A binder for this site on a C40 family peptidase from Terrisporobacter mayombei faced a mixed surface: strands rich in valine, isoleucine and leucine, bordered by loops that offered polar side chains and backbone. The chemical problem was to cover the greasy parts without burying polar groups that had no partner.

The target sequence was: MKHKVQTPRVSRDQYKVGKSVSKSNLQPGDLIFSSTRSDGTVTHVGIYVGNSQMIHAPNSKSVVKKVDINNSYWNSVYVGAKRIL

The starting binder, a 125-residue nanobody, was: QVQLVESGGGSVQAGGSLRLSCAASGSGLTLLQMGWFRQAPGKEREGVAALITATGPTYYANSVKGRFTVSLDNAKNTVYLQMNSLKPEDTALYYCAAVGASYPGGEVASVNIYWGQGTQVTVSA

Co-folded model of the target and the binder:
Amino acid sequence: MKHKVQTPRVSRDQYKVGKSVSKSNLQPGDLIFSSTRSDGTVTHVGIYVGNSQMIHAPNSKSVVKKVDINNSYWNSVYVGAKRIL
Amino acid sequence: QVQLVESGGGSVQAGGSLRLSCAASGSGLTLLQMGWFRQAPGKEREGVAALITATGPTYYANSVKGRFTVSLDNAKNTVYLQMNSLKPEDTALYYCAAVGASYPGGEVASVNIYWGQGTQVTVSA
Repeated sequence: MKHKVQTPRVSRDQYKVGKSVSKSNLQPGDLIFSSTRSDGTVTHVGIYVGNSQMIHAPNSKSVVKKVDINNSYWNSVYVGAKRIL
Repeated sequence: QVQLVESGGGSVQAGGSLRLSCAASGSGLTLLQMGWFRQAPGKEREGVAALITATGPTYYANSVKGRFTVSLDNAKNTVYLQMNSLKPEDTALYYCAAVGASYPGGEVASVNIYWGQGTQVTVSA
């Protein structure tokens, strides 16, 4: 088991694992990180599924929805993407 | 924390089948993706198959499409790799991997990758 990262605060640090991927190079399976906070703290993770679509699972009980990453809302909250698997 | 335990590896003749299992255990994390990687002697570890746990979309390396199927049993937190029409070039140590996230307070706080110890698959001509 790897040492887990203990970060009780700035959530931008919690997505440093994996390879950074530009929005133009997204491939299915890439994680998309978004922020709904003014300080840029990541609050949401989604998974790219191709065709400009992502699914998001904000917690284990949420309804998973497929959304267009290029609509004005999701574009405005986009922080970055990582390829982990 | 998540722990991954693989099983189902073994030896088989070309054309045969094997089914790998990977049981995930632990608490406090939501598994976003699970998948299988493999590493043959002298080669880099490569992705084989993966799935998005919530909705079930699957992804495959080109070399295994049509022969391998990844699936998930949510009740057992177990991902499977059904390997059919096996070839000697499929010989490798197969690893289970999972991407887990924590949501204290309803927002994502961490995302990490977890690995199993691997299970050997050997395919003889």

Numbering runs sequentially along each chain and follows no antibody scheme. All structures and binding effects here were computed, and none was measured. Each design was compared with the parent sequence, meaning the best one up to that point.

Within the binder, T58→Y and G100→Y together increased predicted affinity. In CDR2, T58 had made no steady contact, whereas tyrosine lay against target P28 and G29, a proline and glycine patch suited to a flat ring. Position 100 in CDR3 made no steady contact before or after. The pose shifted and some CDR1 contacts went, so the ring's contribution was uncertain. Both edits entered the parent sequence.

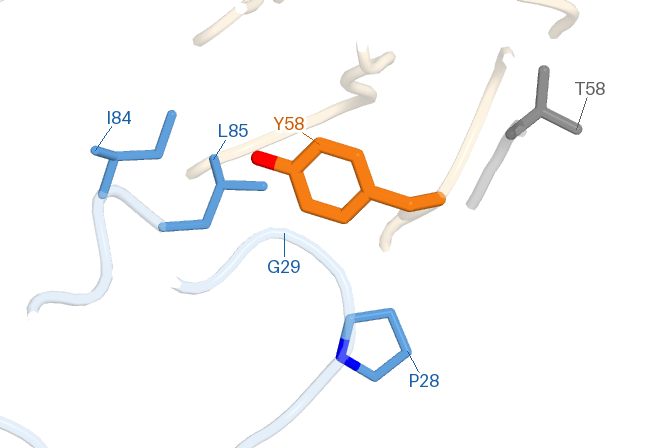
T58→Y is shown near target P28, G29, I84 and L85, with the old side chain gray, the new one orange and the target's residues blue. Here and below, any dashes link polar atoms that lie close in one sampled model; only those that persist from model to model count as bonds in the text.

Probably, Y58→L with A109→N left the binder holding the target about as tightly. Leucine still covered target P28 and G29, suggesting that a sizeable aliphatic group could serve there. In CDR3, N109 lost alanine's backbone hydrogen bond to target Q14. Neither edit was kept.

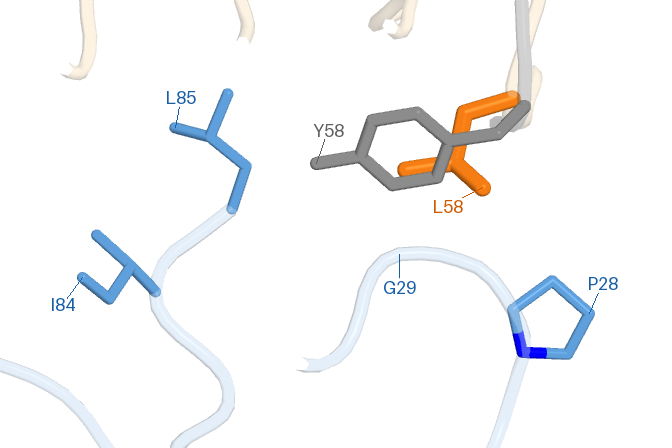
Y58→L is shown beside target P28, G29, I84 and L85.

When the binder took on Y58→F and S110→R, its predicted engagement was greatly impaired. F58 left target P28 and G29, R110 only grazed target P8, V10 and Q14, and CDR3 slipped off target T43 as the pose moved. Leucine had managed without a hydroxyl at 58, so that loss alone was a poor explanation. The parent sequence stood.

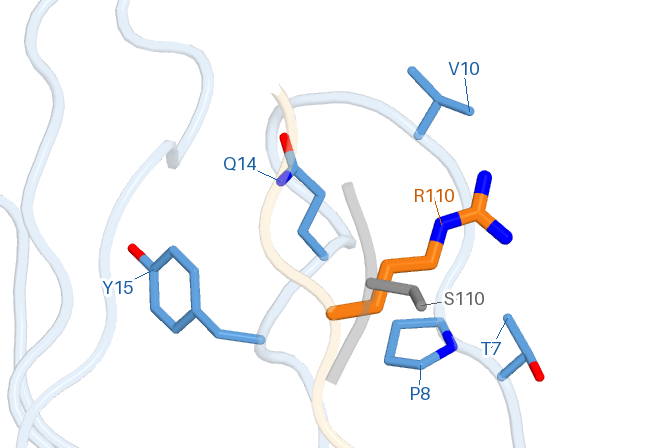
S110→R is shown with target T7, P8, V10, Q14 and Y15.

The affinity of the Q33→W, S110→M variant probably rose above that of the parent sequence. In CDR1, Q33 had hydrogen-bonded to the backbone of target G29; tryptophan instead rested on target I84 and L85. Methionine settled against target Q14, which serine had hardly reached. Added nonpolar burial plausibly outweighed the lost bond, and both edits were carried forward.

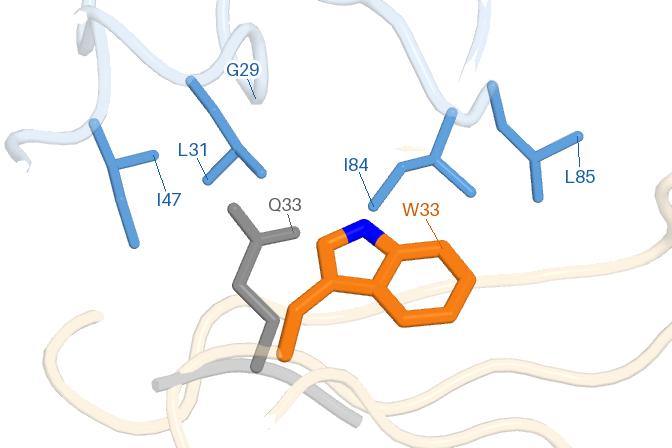
Q33→W is shown among target G29, L31, I47, I84 and L85.

The A50→V and G106→R edits sharply decreased computed affinity and were discarded. Valine in CDR2 pressed more closely on target L85, while arginine, like the glycine before it, found no steady partner. The pose shifted, parting binder W33 from target L85 and breaking binder Y103's hydrogen bond to target A57. Crowding or a less flexible CDR3 may have been responsible.

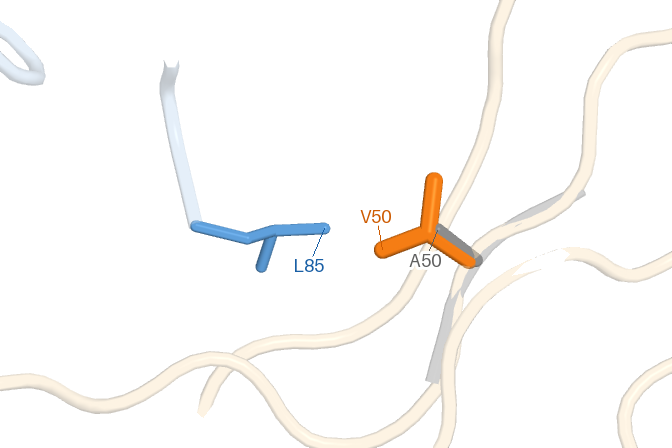
A50→V is shown by target L85, with the old binder laid onto the new pose.

A54→L with V111→M probably left the binder gripping far less tightly. Leucine in CDR2 gained firmer contact with target I55. However, V111 in CDR3 had paired its backbone with target Q14 and nestled among target Y15, V17, F33 and V45; in the shifted pose, methionine retained only V45. A compact, branched side chain seemed the better fit, and the pair was dropped.

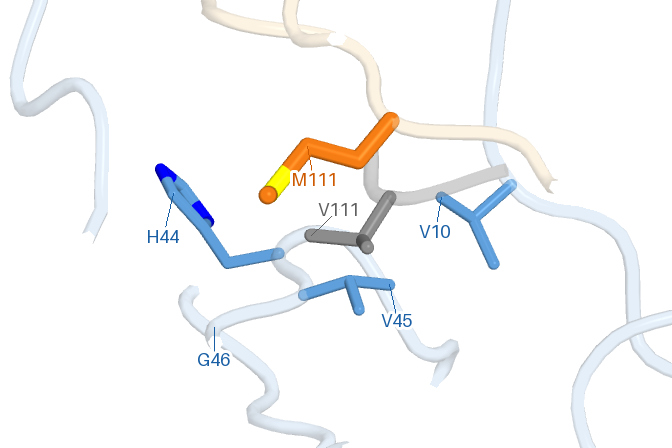
V111→M is shown near target V10, H44, V45 and G46, with the old binder laid onto the new pose.

With L29→G alone, the binder's engagement was likely enhanced. This CDR1 position made no steady contact in either form, but binder T30 now reached target P58, binder L32 reached target I47, and binder Y58 hydrogen-bonded to the backbone of target L85. Glycine perhaps let the loop settle closer. The edit joined the parent sequence.

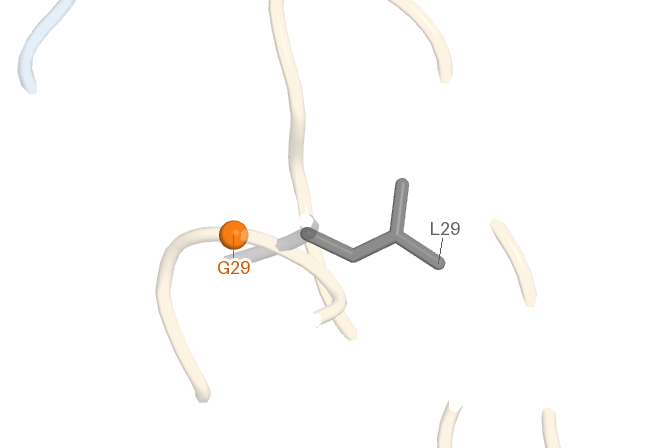
L29→G is shown, with no target residue close enough to be drawn.

The W33→Y, I52→P variant's affinity probably sank far below that of the parent sequence. Tyrosine kept target I47 and L85 but exchanged I84 for G29. In CDR2, I52 had spanned target P28, G29, I47 and V49, whereas proline touched V49 and I55. The pose moved and binder Y58 lost its patch, possibly because proline reshaped the loop. Neither edit was retained.

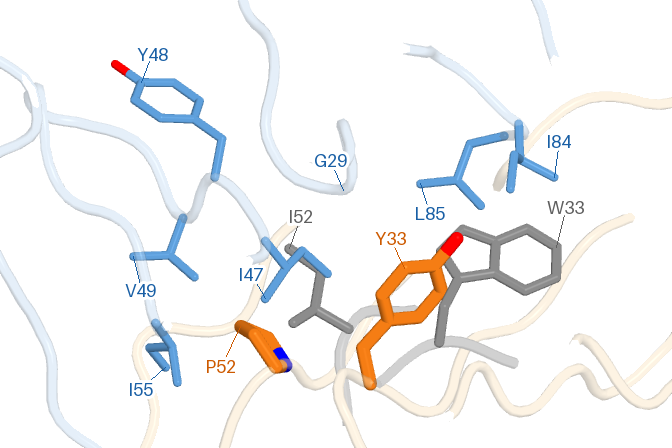
W33→Y and I52→P are shown with target G29, I47, Y48, V49, I55, I84 and L85.

Together, Y58→V and I113→W greatly decreased predicted affinity and were set aside. Valine, probably too short, made none of tyrosine's contacts. In CDR3, isoleucine had touched target V17; the bulkier tryptophan lay on target I84 instead, and binder V99 lost target L31.

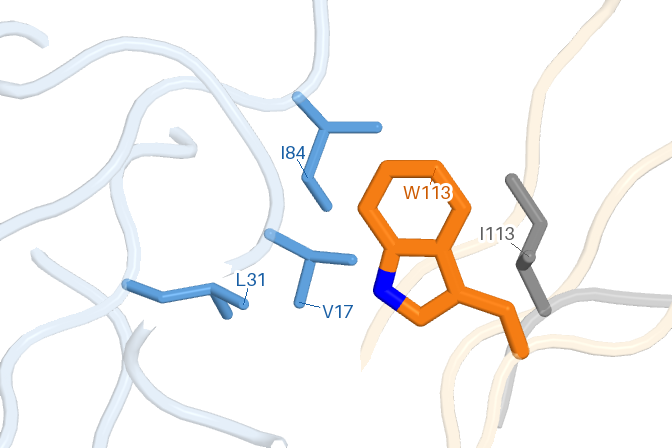
I113→W is shown near target V17, L31 and I84.

Probably, Y58→R with E107→I made binding much weaker. Arginine lost tyrosine's packing and hydrogen bond. In CDR3, E107 had rested on target T43, but isoleucine merely brushed target R37, V42 and T43, a largely polar edge perhaps ill suited to it. The pose shifted, and the parent sequence remained.

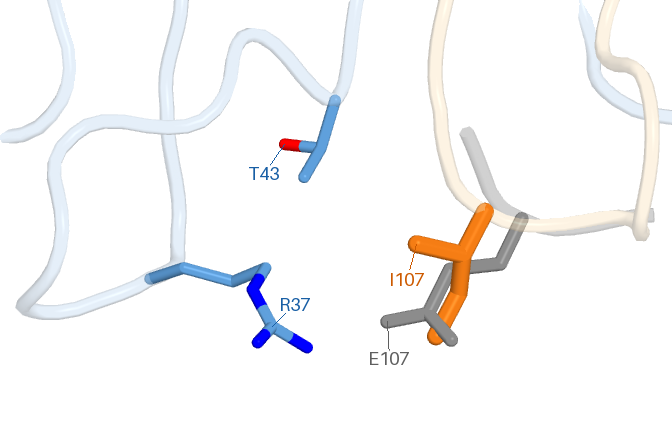
E107→I is shown beside target R37 and T43.

Once the binder took on I52→G and Y59→R, its modelled engagement was severely impaired. R59 in CDR2 kept tyrosine's contact with target L85, adding hydrogen bonds to the backbone of target P28 and L85 and a salt bridge to target D30, though it sat near the like-charged target R83. Glycine gave up nearly all of I52's packing. The new polar bonds apparently could not pay for that gap, and both edits were rejected.

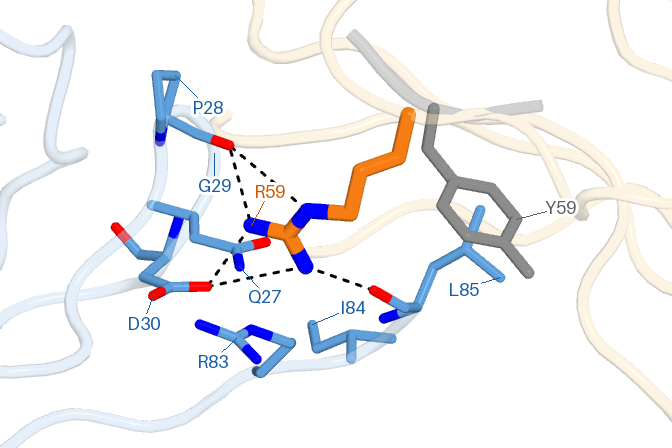
Y59→R is shown among target Q27, P28, G29, D30, R83, I84 and L85.

The Y58→T, G106→D variant's expected affinity fell well below that of the parent sequence, which was retained. Threonine again made no steady contact at 58. Aspartate lost the backbone hydrogen bond that G106 by then made to target S60, and binder V111 unpaired from target Q14. The loop may have needed glycine's backbone freedom.

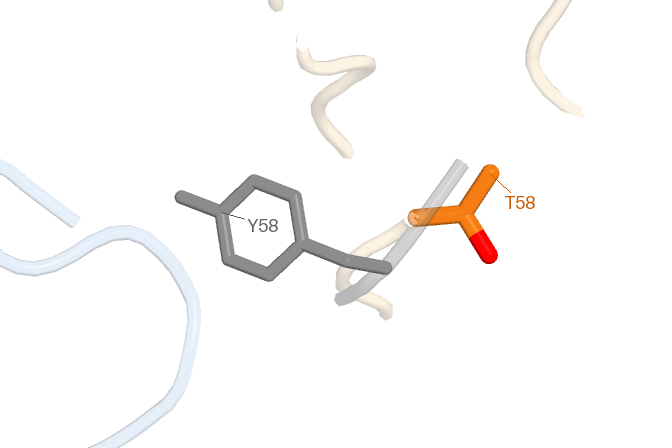
Y58→T is shown with the old binder laid onto the new pose and no target residue close enough to be drawn.

Within the binder, Y58→R and A109→D lowered predicted affinity steeply and were not kept. The complex could not be modelled reliably, so new contacts offered no explanation. A109 had fitted against target V42, T43 and H44, with backbone hydrogen bonds to Q14 and V42. Burying a charge there could be costly, but R58 had also appeared in an earlier losing design.

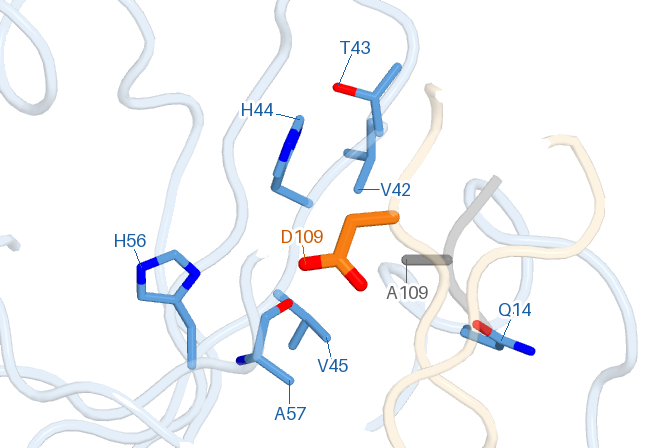
A109→D is shown with target Q14, V42, T43, H44, V45, H56 and A57.

V99→L with A109→P probably left binding about as tight. Leucine in CDR3 kept target L31 and I84 and added V17. Proline, small and nonpolar, covered target V42 through V45, with a backbone hydrogen bond to target Y15 replacing alanine's bonds. Binder Y58 lost its hydrogen bond, and gains and losses seemed to balance. The parent sequence was unchanged.

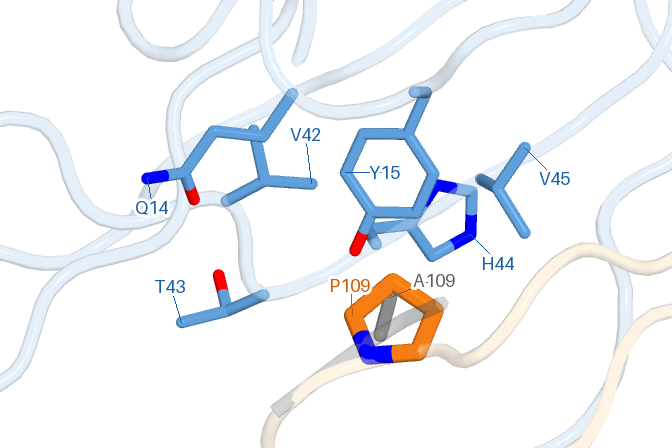
A109→P is shown against target Q14, Y15, V42, T43, H44 and V45.

With Y59→I and Y103→S, engagement was likely much impaired. Isoleucine kept target L85 and added P28, although binder I52 lost much of its packing. Y103 in CDR3 had hydrogen-bonded to the backbone of target V45 and A57 while lying against P58 and N59. Serine did none of this, presumably lacking the reach. Both edits were abandoned.

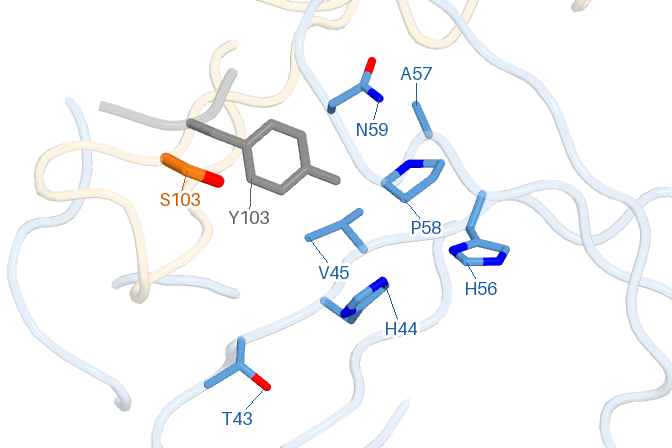
Y103→S is shown near target T43, H44, V45, H56, A57, P58 and N59.

The W33→A, A109→K variant's affinity probably dropped far below that of the parent sequence, and it went no further. Alanine scarcely reached target I47 and L85, vacating tryptophan's hydrophobic seat. Lysine touched target H44 and V45 and hydrogen-bonded to the V45 backbone, but lost the bonds to Q14 and V42 as the pose shifted. Either edit could have been responsible.

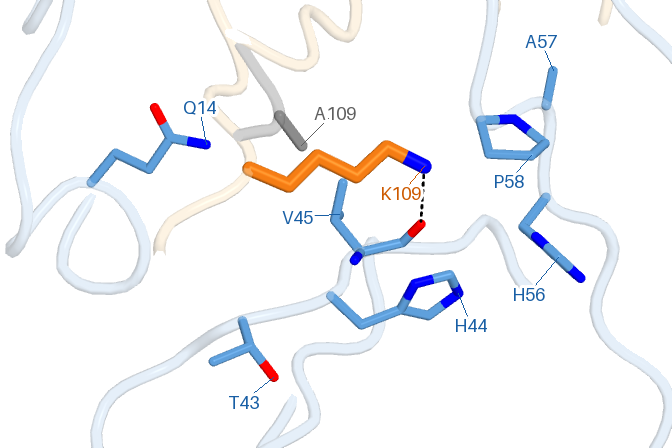
A109→K is shown with target Q14, T43, H44, V45, H56, A57 and P58.

The A54→M and Y103→H edits left predicted affinity essentially unaltered and were not adopted. Methionine extended onto target I55 and V64, where alanine had only grazed I55. Histidine stayed against target N59 and found other backbone partners in target T43 and P58, suggesting that another polar ring could fill tyrosine's role.

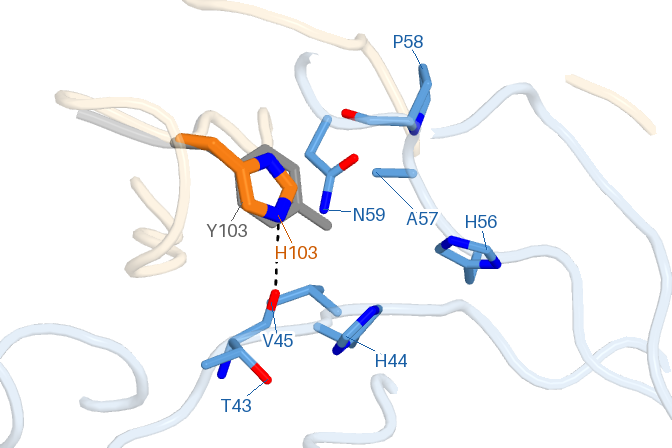
Y103→H is shown near target T43, H44, V45, H56, A57, P58 and N59.

The best design overall carried L29→G, Q33→W, T58→Y, G100→Y and S110→M. It was predicted to bind far better than the start, with a confidently modelled interface.

Its sequence was: QVQLVESGGGSVQAGGSLRLSCAASGSGGTLLWMGWFRQAPGKEREGVAALITATGPYYYANSVKGRFTVSLDNAKNTVYLQMNSLKPEDTALYYCAAVYASYPGGEVAMVNIYWGQGTQVTVSA

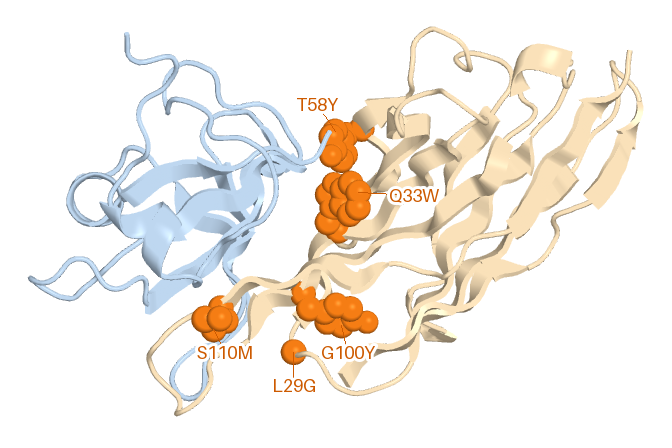
The whole final complex is shown, with the target pale blue, the binder pale orange and side chains that differ from the start as orange spheres.

The predictions favored broad nonpolar cover on one side of the site: tryptophan at binder 33 over target I47, I84 and L85, isoleucine at 52 across target P28, G29, I47 and V49, and tyrosine, or perhaps leucine, at 58 on target P28 and G29. In CDR3 they favored a hydrogen-bonding ring at 103, a small nonpolar residue at 109, and valine at 111 with its backbone paired to target Q14. Glycine suited binder 29 and apparently 106. Since only L29→G was tested alone, the other preferences remained inferences. On that footing, the predictions argued against shrinking 33, 52 or 103, short or charged side chains at 58, charge at 106 or 109, and extra bulk at 111 or 113.